# Designing a minibinder against ApaG

The target is the bacterial protein ApaG, from Burkholderiales.

Target sequence: MQHPTLHVDVHTHYLPHQSSPAQSQYRFAYTVRITNQGAQAAQIIARHWWIEDANNRTEQVRGLGIVGEQPLLEPGETYEYTSGCALQTPQGQMRGHYLCVTDEGDVFECAIAPFEFNTTAQDNVAEIHSPNQEARVLH

Starting binder sequence: NSEKEREIKIKIAYYKKLLERLKKLKEKYEENPEHNNGEMVEFLKEIIEELEELIKKYEEELKQ

Backbone model:
Amino acid sequence: MQHPTLHVDVHTHYLPHQSSPAQSQYRFAYTVRITNQGAQAAQIIARHWWIEDANNRTEQVRGLGIVGEQPLLEPGETYEYTSGCALQTPQGQMRGHYLCVTDEGDVFECAIAPFEFNTTAQDNVAEIHSPNQEARVLH
Amino acid sequence: NSEKEREIKIKIAYYKKLLERLKKLKEKYEENPEHNNGEMVEFLKEIIEELEELIKKYEEELKQ
Repeated sequence: MQHPTLHVDVHTHYLPHQSSPAQSQYRFAYTVRITNQGAQAAQIIARHWWIEDANNRTEQVRGLGIVGEQPLLEPGETYEYTSGCALQTPQGQMRGHYLCVTDEGDVFECAIAPFEFNTTAQDNVAEIHSPNQEARVLH
Repeated sequence: NSEKEREIKIKIAYYKKLLERLKKLKEKYEENPEHNNGEMVEFLKEIIEELEELIKKYEEELKQ
């Protein structure tokens, strides 16, 4: 009975100095903290994001790694990274998952519940858990 | 530089093993289409292609 358990926290920050509201350009940073709360080492291989603005325009971003890395997380380890997101509206949301592999070679998804971007909110915080009872071993 | 070459060889070996695992996973999704809405197969295809290019990049660095 082994469950890959990655705990994910996301903080978003509006970047006013890199934005141009008059040109419908709103730039945000998002900082992700990933903690392995399970008993197995897990490696993050790829990410798949859906990004939706306030006009329901959706964009997908997917690819190998997160910020060019495939970090390996031992039990109890935390990995943190920051990346950017550009929207045409002052509000939006992002959701998705990481594709991960355990130290035994089992591939699973770490789901990321939607989190918000907002030019008016300070330090948006979303607590995001991979679904423990629904950790999907993709074998 | 032999230390740099050793690090690159380790990366190549690791990524080739990962590539094998991902190709097997993709085959599983292709063989069981009710689990596949096309998105996972397409996602894995893209990741496999990127990983193949990364391996080629490291193999070229090893020849310098």

The site is a face of ApaG strands and nearby loops, where hydrophobic Ile45, Ala46, Leu64, Leu99 and Val107 lie among polar Gln43, Arg62 and Gln70. The 64-residue binder meets it with two helices.

All structures here, and all verdicts on whether binding rises, falls or holds, come from computation rather than measurement. Each design makes substitutions in the template, the best binder so far, and is compared with it.

## The two helices against the strands

What follows from changing leucine 18 to phenylalanine in the first helix, where the leucine rests on the target's Ile45?

Result: Predicted binding is about the same, and the template stays. The ring reaches the target's Gln70 as well as Ile45, but contacts with its Gly105, Arg47 and Gly63 disappear, perhaps cancelling the gain.

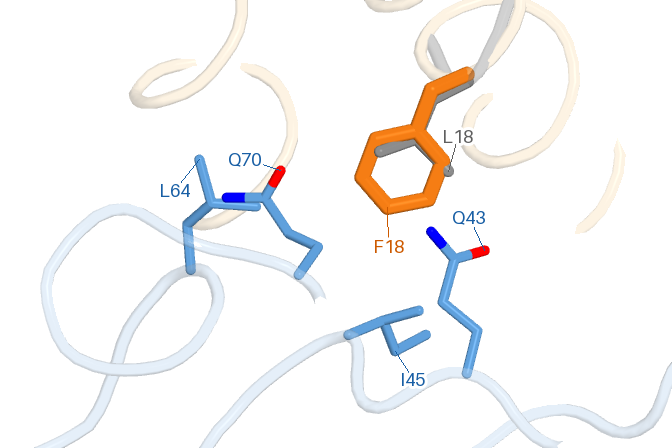
Leucine 18 to phenylalanine near the target's Ile45 and Gln70, with the old binder laid onto the new pose (old side chain gray, new orange, target residues blue). Only one of the repeated predictions is pictured each time, with dashes for its possible hydrogen bonds; only those that persist from model to model count as bonds in the text.

In the same helix, Leu22 grazes the target's Ile45 and Leu99, while Lys28 has no lasting partner. How does a design with leucine 22 to glutamate and lysine 28 to glutamate fare?

Result: It is a far poorer predicted binder and cannot be placed reliably on the target. A charge at position 22, beside hydrophobic residues, may be costly, though either substitution could contribute.

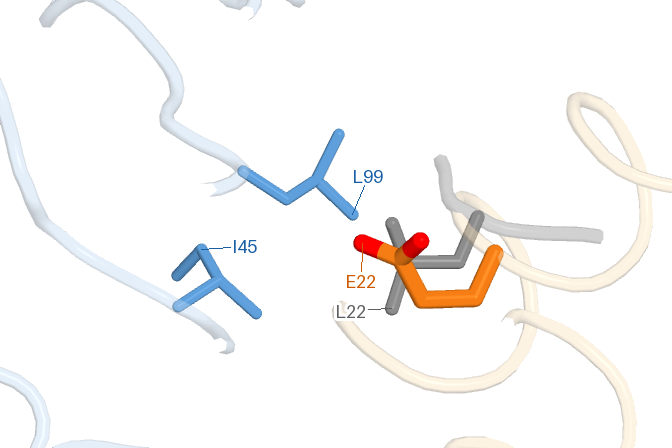
Leucine 22 to glutamate, with the target's Ile45 and Leu99.

Glu50, in the second helix, lies against the target's Leu64 and hydrogen-bonds to its backbone. What happens when glutamate 50 to histidine accompanies lysine 28 to serine, at the unengaged position?

Result: The pair is predicted to weaken binding. Ser28 also finds no partner, and His50 only brushes the target's Arg62, Gly63 and Leu64. Losing the backbone hydrogen bond is the likelier cause.

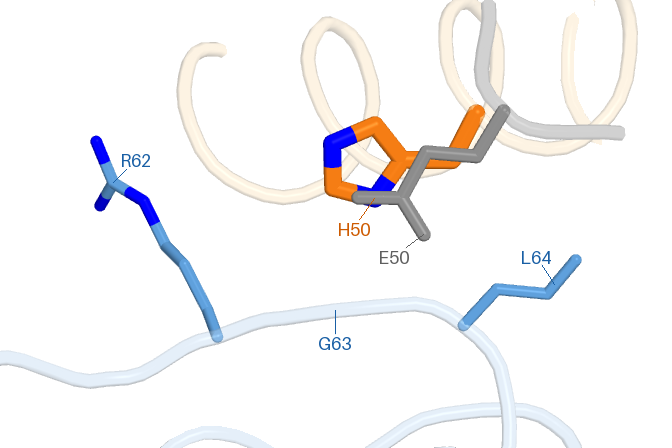
Glutamate 50 to histidine, with the target's Arg62, Gly63 and Leu64.

Leu18 contacts the target's Ile45, and Met40, in the second helix, contacts its Glu109. What comes of combining leucine 18 to phenylalanine with methionine 40 to leucine?

Result: This design is predicted to bind better and becomes the template. The binder shifts, with Leu40 settling on the target's Leu99 and Val107, and Phe18 on its Ile45 and Gln70. Binder Arg21 and Lys28 gain hydrogen bonds to the target's Gln43 and Gly105 backbone, and Leu25 meets its Val101, although Tyr15 loses its bond to Gln70. Phe18 alone made little difference, so the benefit probably comes from Leu40 finding hydrophobic partners, by itself or together with the ring.

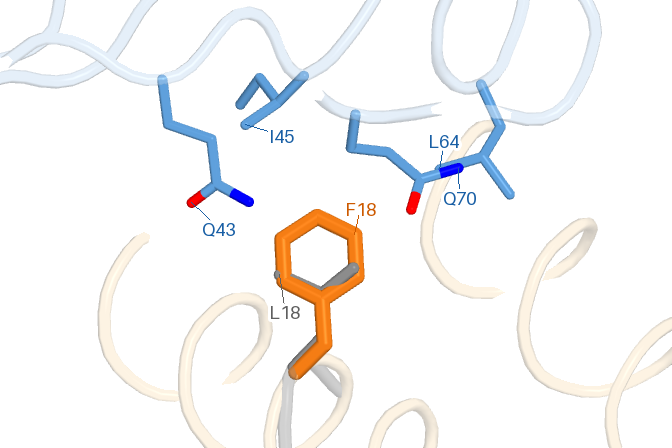
Leucine 18 to phenylalanine near the target's Ile45, Leu64 and Gln70, with the old binder laid onto the new pose.

Arg21 now hydrogen-bonds to the target's Gln43, and Ile47, in the second helix, sits on its Ala46 and Leu64. What is the effect of arginine 21 to lysine with isoleucine 47 to leucine?

Result: The substitutions are predicted to boost binding, and both are carried forward. Lys21 keeps the hydrogen bond, Leu47 adds the target's Gly63, and binder Tyr14 bonds to its Gln70. Leucine branches farther from the backbone and may suit this shallow patch, but this design cannot apportion credit.

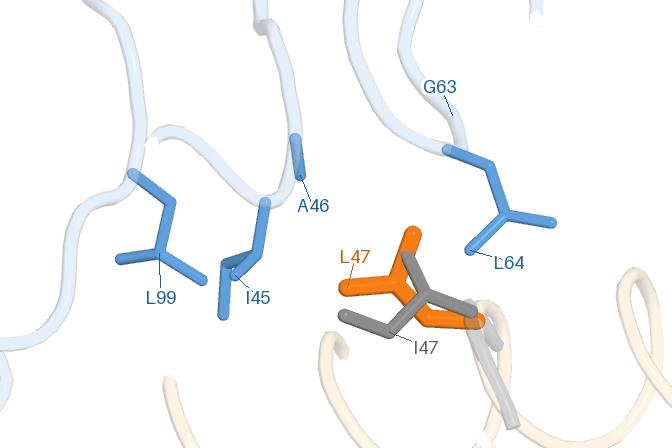
Isoleucine 47 to leucine, with the target's Ala46, Gly63 and Leu64.

## Around the target's Ile45 and Arg62

Phe18 covers the target's Ile45 and Gln70, while Asn37, early in the second helix, skims its His139. How do phenylalanine 18 to leucine and asparagine 37 to aspartate affect binding?

Result: Together they are computed to be unfavorable. Leu18 holds the target's Gln70 but loses Ile45, and Asp37 just reaches its Leu138. The shifted pose may need the larger ring, though the added charge could also matter.

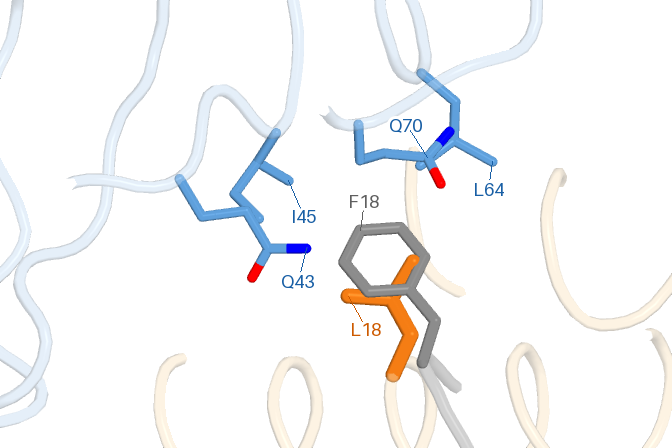
Phenylalanine 18 to leucine, with the target's Ile45, Leu64 and Gln70.

Glu46, in the second helix, forms a salt bridge with the target's Arg62. What does glutamate 46 to glutamine do?

Result: It is predicted to diminish binding. Gln46 still hydrogen-bonds to Arg62, but the salt bridge is gone, as is the bond from binder Glu50 to the target's Leu64 backbone. With side-chain size nearly unchanged, the negative charge appears to matter.

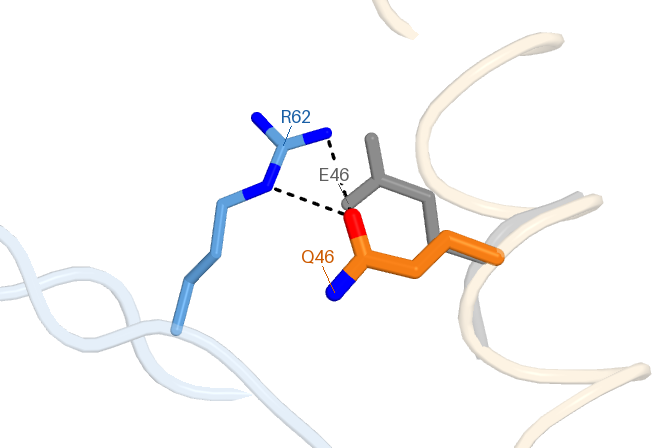
Glutamate 46 to glutamine, with the target's Arg62.

Phe18 lies on the target's Ile45 and Gln70, and Glu46 pairs with its Arg62. What about phenylalanine 18 to valine with glutamate 46 to aspartate?

Result: The design is predicted to bind much worse. Asp46 preserves the salt bridge, whereas Val18 loses both partners and only grazes the target's Gln43. Valine's short reach is the more evident explanation, though aspartate is not tested alone.

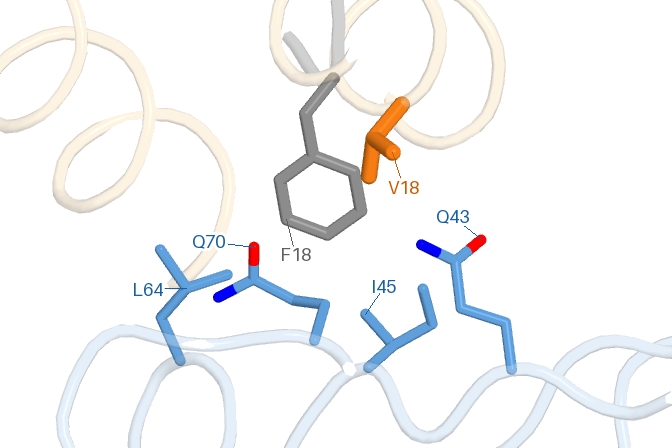
Phenylalanine 18 to valine, with the target's Gln43, Ile45 and Gln70.

## The binder's turn and the target's tail

Near the end of the first helix, Tyr29 nestles against the target's Val107, Leu138 and His139, hydrogen-bonding to the backbones of Val107 and Leu138. How does tyrosine 29 to methionine fare?

Result: This single substitution is computed to be highly unfavorable. Met29 holds none of those contacts, probably because it offers neither a broad ring nor a hydroxyl group.

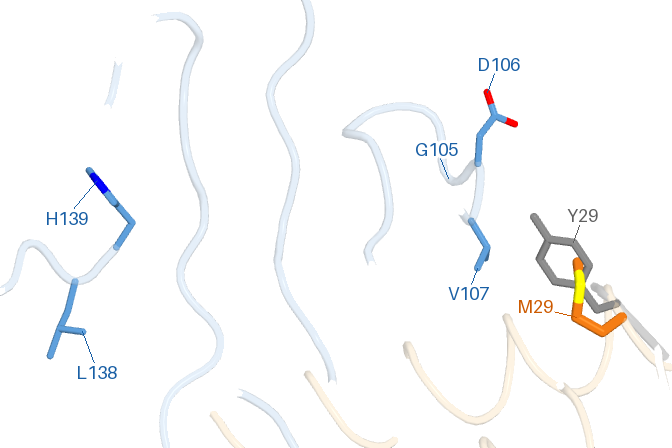
Tyrosine 29 to methionine, with the target's Val107, Leu138 and His139.

Lys28 bonds to the target's Gly105 backbone and forms a salt bridge with its Asp106. His35, in the binder's loop, leans on the target's His139 and bonds to its backbone. What follows from lysine 28 to glutamate with histidine 35 to threonine?

Result: Binding is predicted to weaken sharply. Neither new residue stays in contact. Glutamate may be repelled by the target's Asp106, and threonine may be too short to reach His139.

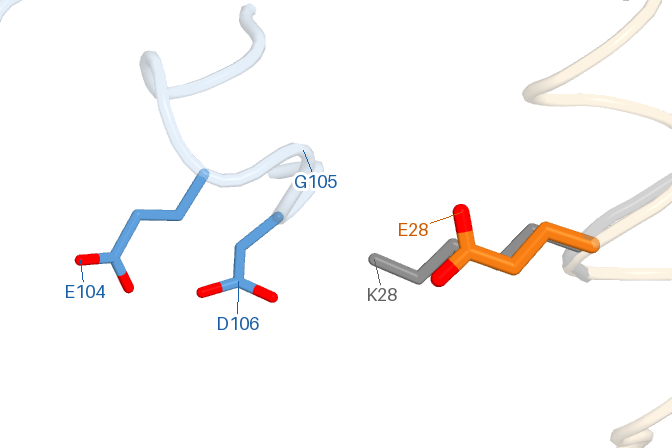
Lysine 28 to glutamate, with the target's Glu104, Gly105 and Asp106.

## The central face and its polar rim

In the second helix, Phe43 spans the target's Ala46, Arg62 and Leu99, while Leu44 lightly touches its Ile45 and Leu99. What happens with phenylalanine 43 to histidine and leucine 44 to isoleucine?

Result: The design is a much poorer predicted binder. His43 makes only glancing contacts, none with Leu99, and Ile44 falls out of contact. A smaller, more polar ring probably covers this surface less well, though Ile44 may share responsibility.

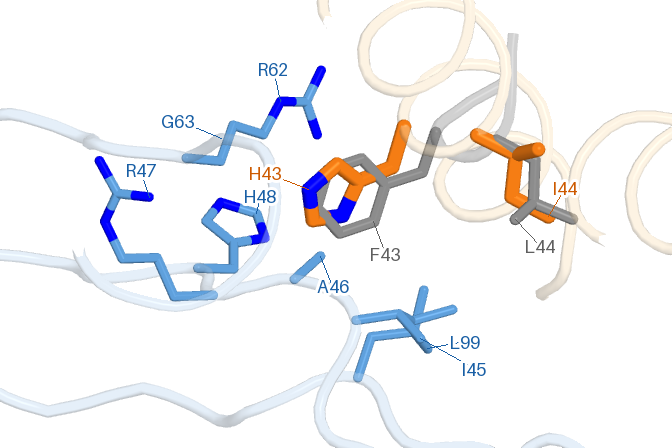
Phenylalanine 43 to histidine and leucine 44 to isoleucine, with the target's Ile45, Ala46, Arg62 and Leu99.

Tyr14, in the first helix, hydrogen-bonds to the target's Gln70, and His35 holds its His139. What is the effect of tyrosine 14 to phenylalanine with histidine 35 to glutamine?

Result: The pair is predicted to diminish binding greatly. Lacking the hydroxyl, Phe14 merely brushes Gln70, and Gln35 loses hold of the target. Hydrogen bonds vanish at two distant spots, and either loss could be responsible.

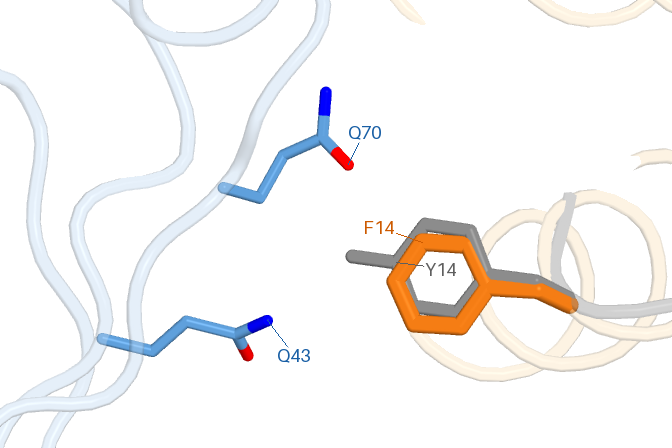
Tyrosine 14 to phenylalanine, with the target's Gln43 and Gln70.

Lys21 bonds to the target's Gln43, and Glu46 pairs with its Arg62. How does a design with lysine 21 to leucine and glutamate 46 to valine compare?

Result: It is predicted to bind far worse. Leu21 hardly meets Gln43, Val46 touches Arg62 without a charge, and binder Glu50 loses its backbone hydrogen bond. Extra packing appears elsewhere but seemingly cannot replace these polar interactions.

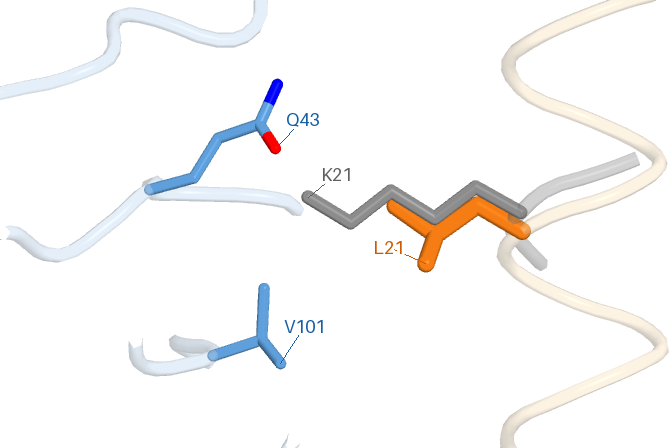
Lysine 21 to leucine, with the target's Gln43 and Val101.

Asn32, in the loop, grazes the target's His139, and Phe43 covers its Ala46, Arg62 and Leu99. What comes of asparagine 32 to lysine with phenylalanine 43 to leucine?

Result: The combination is computed to be strongly unfavorable. Lys32 has no lasting partner, and Leu43 retains only Leu99. Taken with the histidine design, this suggests position 43 needs both breadth and hydrophobicity, although both designs carry another substitution.

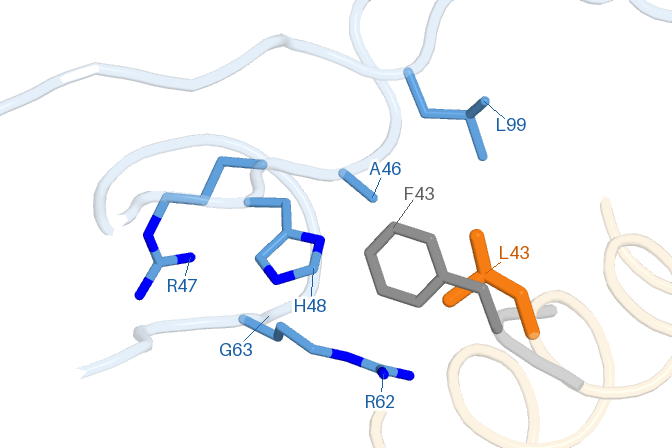
Phenylalanine 43 to leucine, with the target's Ala46, Arg62 and Leu99.

Leu25, in the first helix, sits on the target's Val101 and Gly105, and Leu47 on its Ala46, Gly63 and Leu64. What do leucine 25 to phenylalanine and leucine 47 to asparagine do?

Result: They are predicted to weaken binding severely, and no dependable binding arrangement emerges. The ring might crowd its site, or asparagine might suit the nonpolar patch poorly, but there are no reliable contacts to decide.

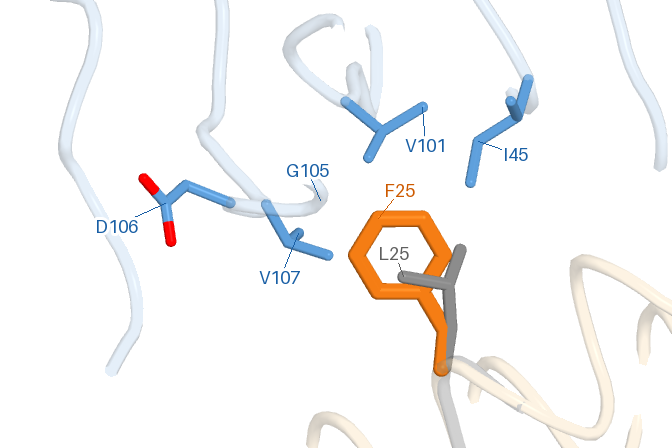
Leucine 25 to phenylalanine near the target's Val101, Gly105 and Val107, with the variant laid onto the earlier design's pose.

## Around the target's Leu64 and Val101

Leu51, in the second helix, presses against the target's Leu64. How does leucine 51 to alanine fare?

Result: It gives a better predicted binder, which becomes the template. Ala51 scarcely touches Leu64, but binder Phe18 now reaches that residue, and Tyr15 lies against the target's Gln70 and hydrogen-bonds to it. Removing bulk may let the first helix settle more closely.

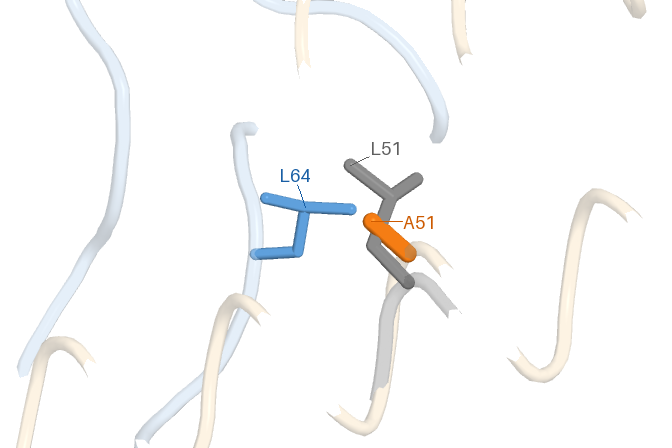
Leucine 51 to alanine, with the target's Leu64.

Lys21 hydrogen-bonds to the target's Gln43. What follows from returning lysine 21 to arginine?

Result: Predicted binding is essentially unchanged, so Lys21 stays. Arginine keeps the bond, touches the target's Val101 and bonds to its Thr102 backbone; these extra contacts do not explain the lack of gain. The tie suggests that Leu47 supplied the earlier improvement, though the template has since changed.

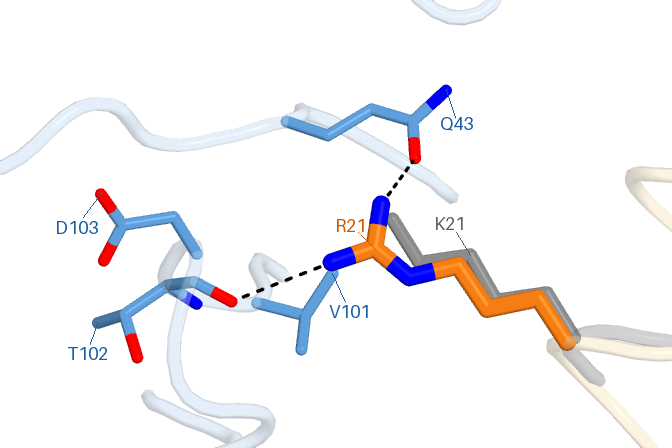
Lysine 21 to arginine, with the target's Gln43, Val101 and Thr102.

Phe18 now covers the target's Ile45, Leu64 and Gln70, and Leu25 its Val101, Gly105 and Val107. What happens with phenylalanine 18 to leucine and leucine 25 to alanine?

Result: The design is predicted to bind worse. Leu18 again misses Ile45, and Ala25 only skims Val107. Binder Tyr15, Lys28 and Tyr29 each lose a hydrogen bond to the target's backbone, suggesting that the smaller side chains seat the first helix less well.

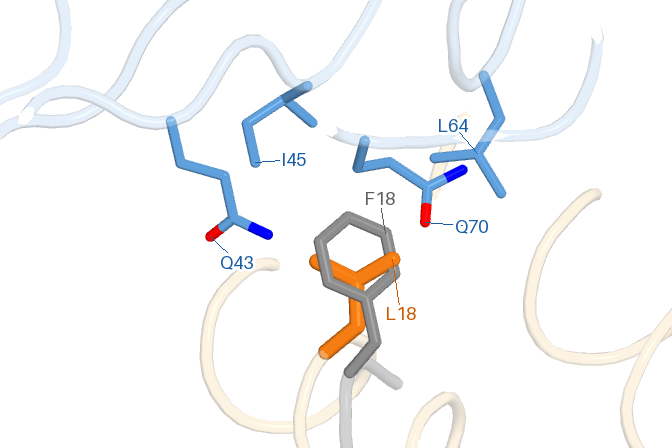
Phenylalanine 18 to leucine, with the target's Ile45, Leu64 and Gln70.

## What ApaG wants from a binder

The best design carries Phe18, Lys21, Leu40, Leu47 and Ala51. It is predicted to bind far better than the starting binder, and its interface is modelled with confidence.

Final binder sequence: NSEKEREIKIKIAYYKKFLEKLKKLKEKYEENPEHNNGELVEFLKELIEEAEELIKKYEEELKQ

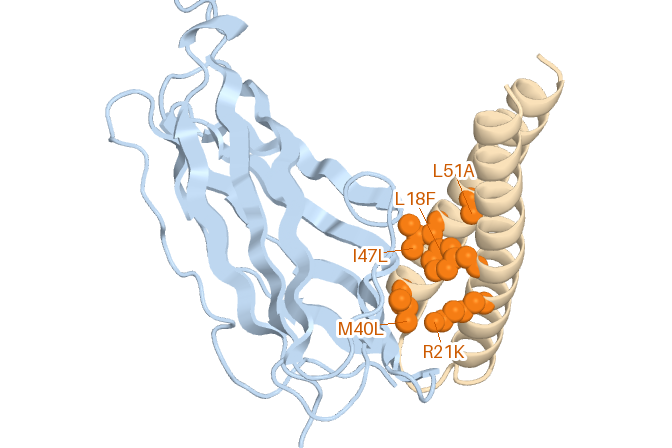
The whole final complex, with the target pale blue, the binder pale orange and side chains that differ from the start as orange spheres.

The predictions favor a hydrophobic center. Binder Phe18 covers the target's Ile45 and Leu64, and Phe43 spans its Ala46, His48, Arg62 and Leu99. Leucines at 25, 40 and 47 meet the target's Val101, Leu99 and Leu64 respectively, while position 51 does better with small alanine.

Around that center, they favor matched polar partners. Binder Tyr29 holds the target's Val107 and Leu138, and Glu46 pairs with its Arg62; both are supported by single substitutions. Lysine or arginine at 21 serves the target's Gln43. Less directly supported are Tyr14 and Tyr15 at the target's Gln70, Lys28 at its Asp106, His35 at its His139, and Glu50 at its Leu64 backbone.

The predictions argue against replacing Tyr29 with methionine or removing the charge at 46. Paired substitutions also caution against shrinking the rings at 18 and 43 in this pose, placing polar groups at 22 or 47, reversing the charge at 28, and giving up the rim's hydrogen bonds.